The target is the WYL domain-containing protein from Riemerella anatipestifer.

Target sequence: MLNSAIFLSSLNTDMLLPRFVLPETRKNTGLEHFHSISQAIEKHLEVNISYFDYSTEKIKIKTIQPYLLKQKDFKWYVLAVDNSTPEIQFKSYALERIGEITTGKKFKSQVIDFQTPYRDALGMFTNGEAERIILQYDHRDGHYLKANPLHNSQKVVSEDDKTITFEFFVKPNEDLLMELMKRSWSVKIIEPTSLKCKMISLWKDALNRNLS

Starting binder: SKEEDEKLFYEALKEIFLKRQRRGAKDIFIAFSDEEGDTVTVDFTVNKNDLPDAEEFAKKVKEKYSSSKNISVEVVNPGKNDPDYVTIRATLKR

The two are predicted to dock like this:
């Protein structure tokens, strides 16, 4: 049996850090499931999970067929088939939202393209079609984006002493909206108009919420 | 020995994982498979821009662990439909 999960988790252990190093200490819950899920993937075993549904605030029991693990922004997800929703080829399940896990029967694996849906996504949401997005940031924040690109499609298309303008080719879903919120005071949306209108609505809601 | 090959395999996996982390890659897919208990395969898939030297790196790792005939490390295409990704496949024959 491969202990890859234990080995991978040991790569995040900073046992020999000097006192002057302050590592990020955000709790990364769900790692207790990493080993069980890795084994189920390796052996093609179904898993029964208790899963917290944020929208209903209830725990749901799900049987899933796990295929691979994905890390995004220091969080772990399992990509799996859920046969109760056959219209959807696969779903992502955050390990931190899993309560209990038990293994089930062996399943016959399918050929599934897991990578393409994420190529043009900023995060874990894969809904929407990628499109050309032009964002203008003030000069200071533009330099931060140059140093830490938001996506592999990021390009500088113009720059002057006041602003830096970038082009992206990404899915304009919730992950992009949340990213635009991070630097709301310095970003101007040039294209597309639909994204601009959506963000103006969100910024109006945010303002109104805080005026009272 | 079998135990020595497994230890070297874990060291190779660690080296591959740390390589992408050192490059600042924040997005990785990891797949595990066991072919009838005879071989264990671990696939690390990342965007090519996050690991542009993947072929050279895989060659170096393969050479470093060449003392074990049961370990292989190679670059593979994760699928014909996605030229933007690269996969490093590490395999241990038990």

All structures and binding effects described here are computed, and none are measured.

Q: Binder F29, in strand 1, packs against target L68, K70, L79, Q115 and Y118. How does the swap F29V fare?

A: It is a predicted loss, and the starting binder remains the parent. The variant has no reliable placement. Valine is probably too small to cover this broad patch.

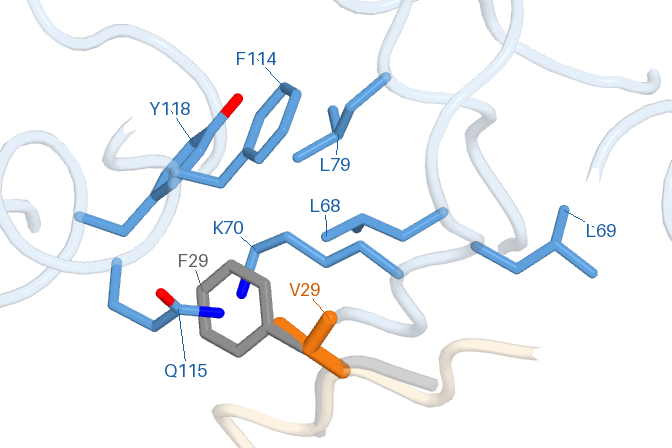
F29V overlaid on the parent's pose near target L68, K70, L79, Q115 and Y118, with the old side chain gray, the new one orange and target residues blue. Each close-up shows one of several predicted models, with close polar atoms joined by dashes; the text goes by what most predictions agree on, which may be fewer bonds.

Q: Binder Y85, in strand 4, lies against target Q115 and R119 and hydrogen-bonds to their backbone. What does Y85I do?

A: The calculation disfavors it and leaves its position uncertain. Isoleucine lacks both the flat ring and the hydroxyl, so it likely gives up packing and hydrogen bonding together.

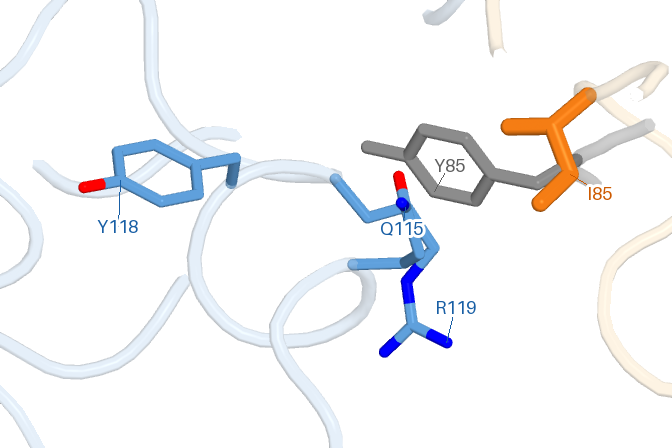
Y85I beside target Q115, Y118 and R119.

Q: Binder L13, in helix 1, rests on target F7. What follows from L13V?

A: This swap is predicted to destabilize the complex, with no dependable docking. The shorter valine may fail to reach F7 or may pack the binder's own helix less well.

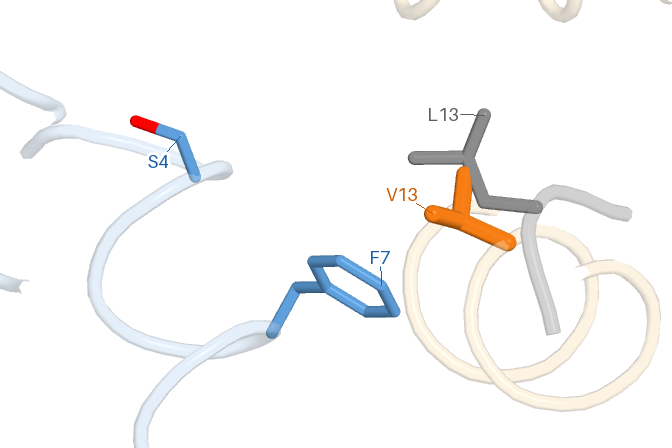
L13V near target S4 and F7.

Q: Binder D27, in strand 1, forms a salt bridge with target K70 and packs against K72. What about D27W?

A: A predicted loss results, and the binding geometry is unresolved. Tryptophan puts a bulky, neutral ring beside the target's lysines, where a negative charge probably fits better.

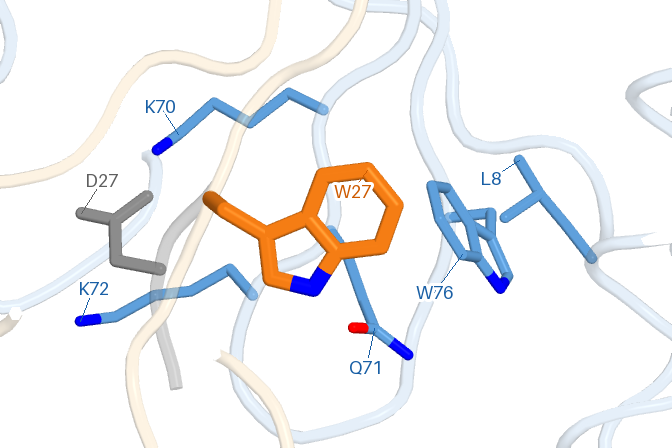
D27W overlaid on the parent's pose near target K70, Q71, K72 and W76.

Q: In strand 1, binder I30 makes a backbone hydrogen bond with target L69 and touches W76, while binder D34 sits against the like-charged target E42. How do I30L and D34N fare together?

A: The pair is disfavored by the calculation and cannot be placed with confidence. Leucine may suit the strand less well than the beta-branched isoleucine, but neither swap can be blamed alone.

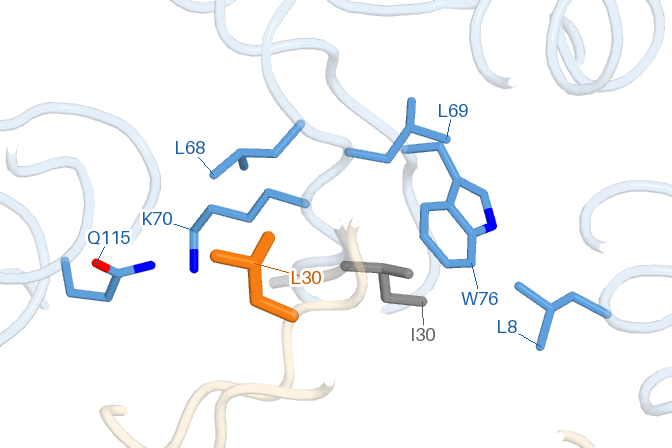
I30L overlaid on the parent's pose near target L68, L69, K70 and W76.

Q: Binder I28, in strand 1, pairs its backbone with target Q71, and binder loop residue D50 only grazes target N152. What comes of I28V with D50E?

A: Together they give a predicted loss and no trustworthy arrangement. Both swaps are conservative, and the old contacts do not explain the result.

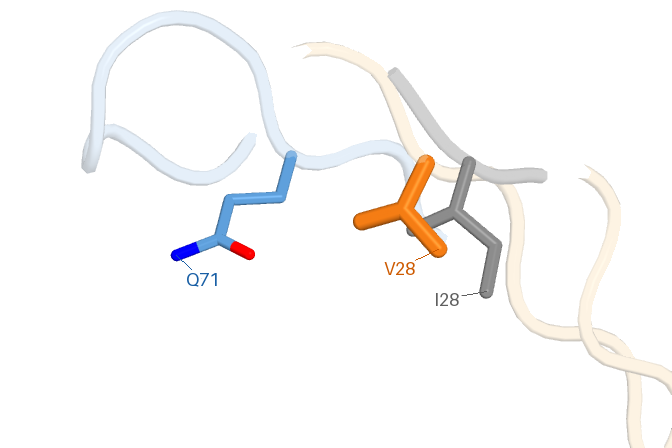
I28V beside target Q71.

Q: Binder D34 packs against target E42, acid beside acid. What does D34H do on its own?

A: It is predicted to destabilize the complex, whose geometry becomes uncertain. Both trials that remove this aspartate fare worse, so it may contribute something that outweighs the apparent repulsion.

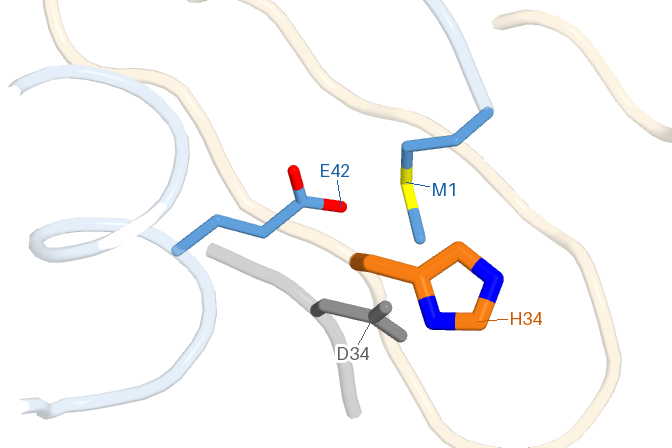
D34H near target M1 and E42.

Q: Binder F32, in strand 1, contacts target L2, S4 and I41. What is the effect of F32A?

A: The calculation disfavors it and settles on no clear binding mode. A lone methyl group probably leaves this largely nonpolar patch uncovered.

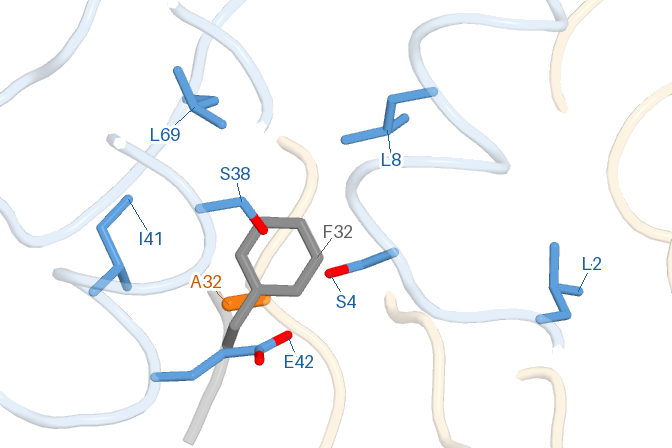
F32A near target L2, S4, I41 and E42.

Q: Binder F29 covers target L68, K70, L79, Q115 and Y118, and binder F32 meets target L2, S4 and I41. How does F29Y with F32N fare?

A: This is a predicted loss, without a credible placement. Both swaps bring polar groups to sites held by nonpolar rings, which may be costly, though their effects cannot be separated.

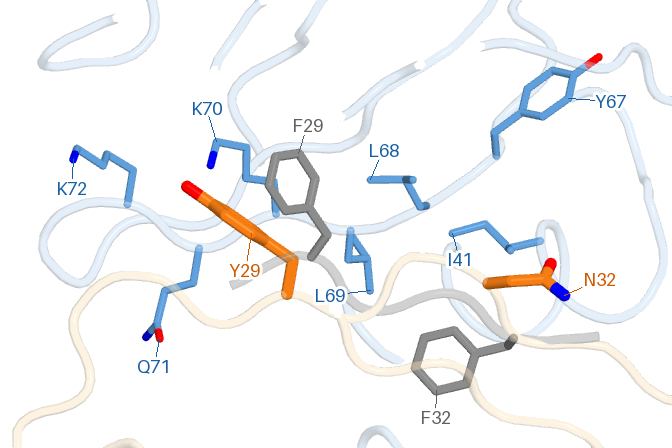
F29Y and F32N overlaid on the parent's pose near target I41, L68, L69 and K70.

Q: Binder Y10, in helix 1, packs against target L2 and N3 and hydrogen-bonds to the N3 backbone. Binder F32 touches target L2, S4 and I41. What happens with Y10Q and F32L?

A: The pair is favored by the calculation and becomes the parent. Q10 lies against target L2 and F7, and L32 against target S4 and L8. The smaller side chains may accommodate the target's N-terminal stretch better while position 32 stays hydrophobic, but the credit cannot be divided.

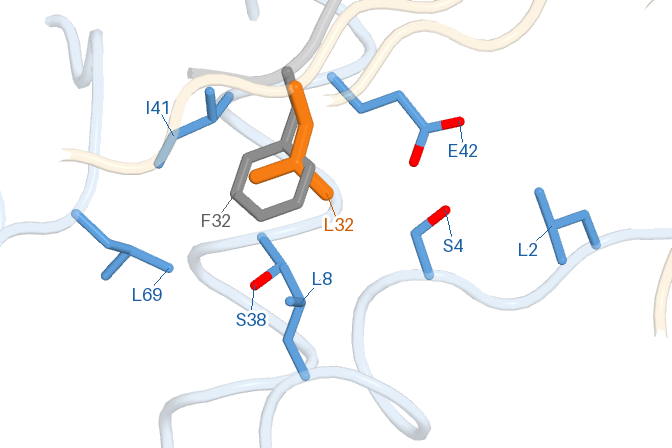
F32L near target L2, S4, L8 and I41.

Q: Binder L13 packs against target F7. What does L13F do in this parent?

A: It brings a large predicted loss, and the variant has no dependable position. The ring may crowd its surroundings. Since valine also fares worse, this site seems to need leucine's size and shape.

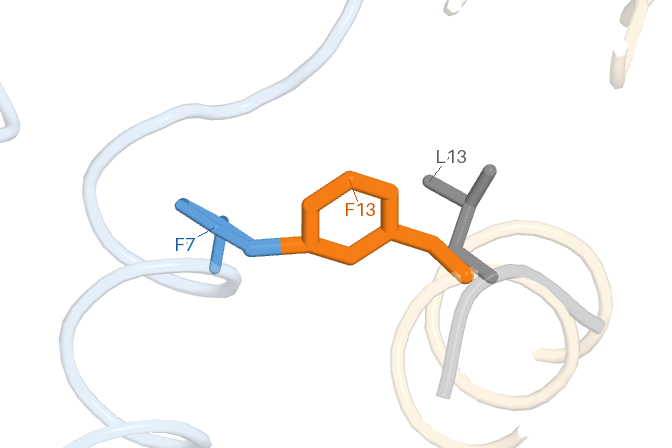
L13F beside target F7.

Q: Binder R20, in helix 1, makes only slight contact with target Q71 in the parent. What about R20L?

A: Predicted binding is essentially unchanged, so the parent keeps R20. L20 has no consistent target contact, while binder Q21 gains a hydrogen bond to target Q71 and binder N49 gains one to target N152. These may offset whatever the arginine supplies.

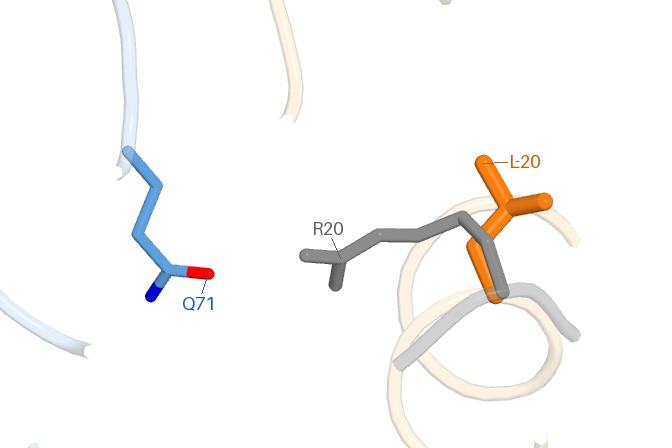
R20L near target Q71.

Q: Binder D27 now forms salt bridges with target K70 and K72 and packs against K72. How does D27E fare?

A: It is predicted to stabilize the complex and is carried forward. E27 both packs against target K70 and forms a salt bridge with it, while the K72 contacts drop away. Unlike tryptophan, glutamate keeps the charge, and its extra methylene may improve the fit along K70.

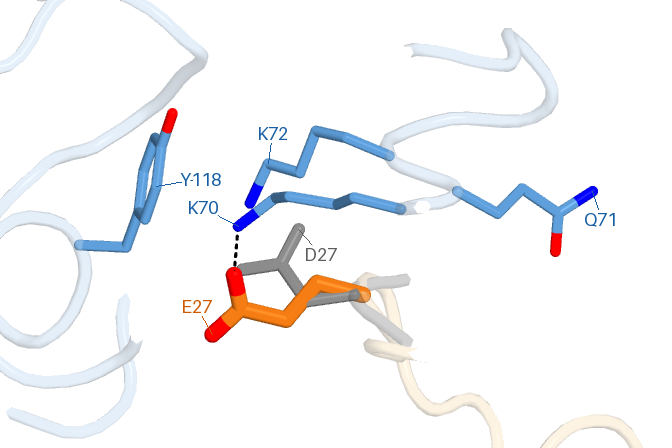
D27E near target K70, Q71, K72 and Y118.

Q: Binder A31, in strand 1, just brushes target Y67 and L68. What follows from A31L?

A: The calculation strongly disfavors it and offers no reliable docking. Light contact need not mean spare room: leucine probably crowds the place where the binder and target strands meet.

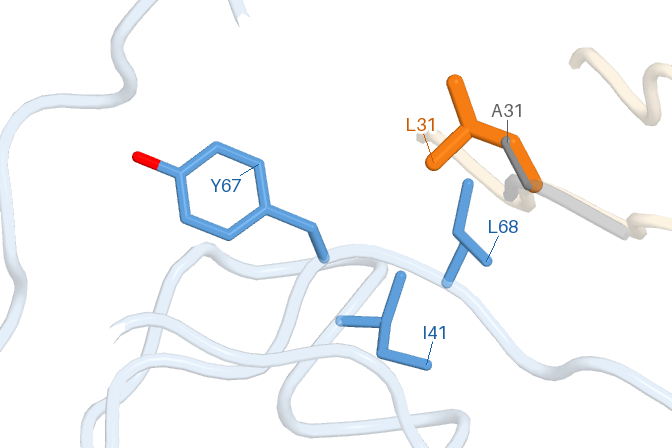
A31L overlaid on the parent's pose near target I41, Y67 and L68.

Q: Binder K14, in helix 1, scarcely reaches target S10. What does K14T do?

A: The prediction hardly moves, and the swap is not kept. T14 grazes target L11, while binder F17 loses its packing there. Position 14 appears to be peripheral.

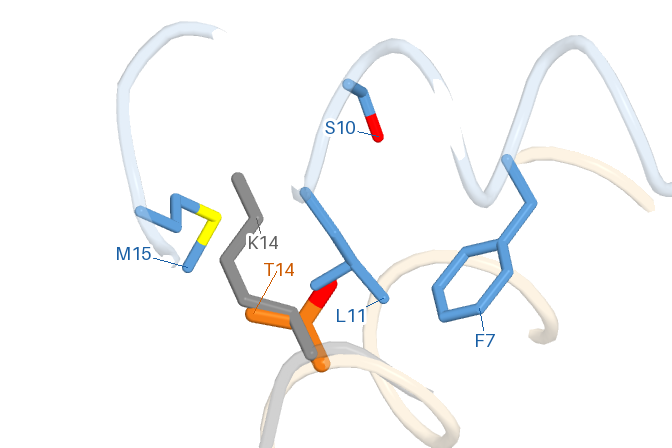
K14T near target F7, S10, L11 and M15.

Q: Binder loop residue D82 touches target T116 and hydrogen-bonds to it. What comes of D82S?

A: A predicted gain makes this variant the parent. S82 hydrogen-bonds to target D113 instead. In the starting design D82 lies close to that same acid, so serine plausibly replaces repulsion with a hydrogen-bond donor.

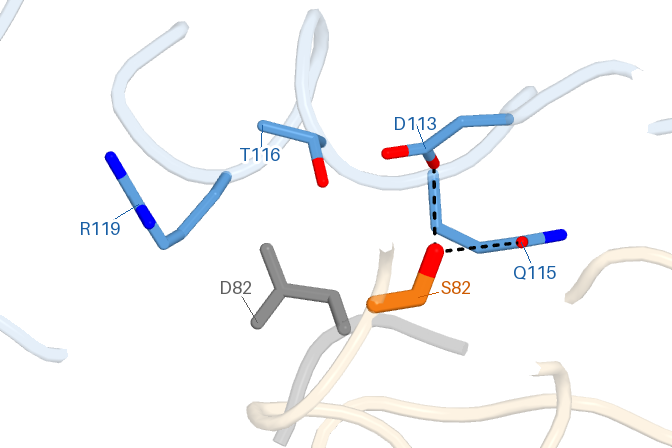
D82S near target D113, Q115, T116 and R119.

Q: Binder L32 now packs against target I41 and E42. What is the effect of L32K?

A: It is a predicted loss, so leucine stays. K32 touches target E42 and forms a salt bridge with it, but leaves I41, and the binder shifts. Binder K14 gains packing on target L11, binder K26 a hydrogen bond to the target P149 backbone, and binder N47 packing on target N152. These additions apparently do not repay the lost hydrophobic contact.

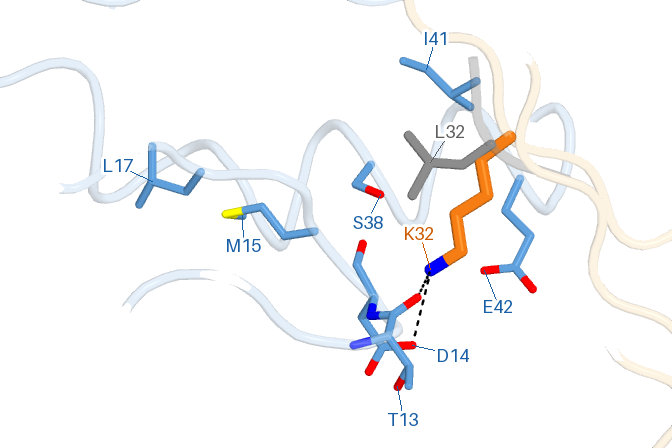
L32K near target S38, I41 and E42.

The best design carries Y10Q, F32L, D27E and D82S. It shows a large predicted gain over the start, and its interface is modelled with confidence.

Final binder: SKEEDEKLFQEALKEIFLKRQRRGAKEIFIALSDEEGDTVTVDFTVNKNDLPDAEEFAKKVKEKYSSSKNISVEVVNPGKNSPDYVTIRATLKR

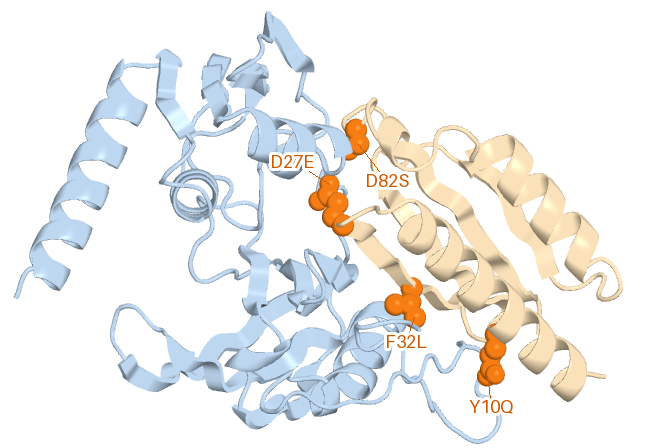
The final complex, with the target pale blue, the binder pale orange and the side chains that differ from the start as orange spheres.

The predictions favor an interface built on binder strand 1, with the backbones of K26, I28 and I30 hydrogen-bonded to target D73, Q71 and L69. Along it they favor glutamate at 27 for target K70, phenylalanine at 29 for the patch around target L68, L79 and Y118, and a small residue at 31. Leucine at 32, tested alongside glutamine at 10, covers target I41. Binder I30 packs against target F7 and W76, though it is never swapped alone. Aspartate is preferred at 34, and in the final model it forms a salt bridge with target K43.

Beyond that strand, the calculation favors leucine at 13, serine at 82 for target D113, and tyrosine at 85 for target Q115 and R119. Binder D84 also forms a salt bridge with R119, but is untested. Positions 14 and 20 tolerate the swaps tried. The predictions argue against shrinking F29 or Y85, resizing L13, adding bulk at 31, putting tryptophan at 27, keeping aspartate at 82, and giving 32 a tiny or charged side chain, even one that gains a salt bridge.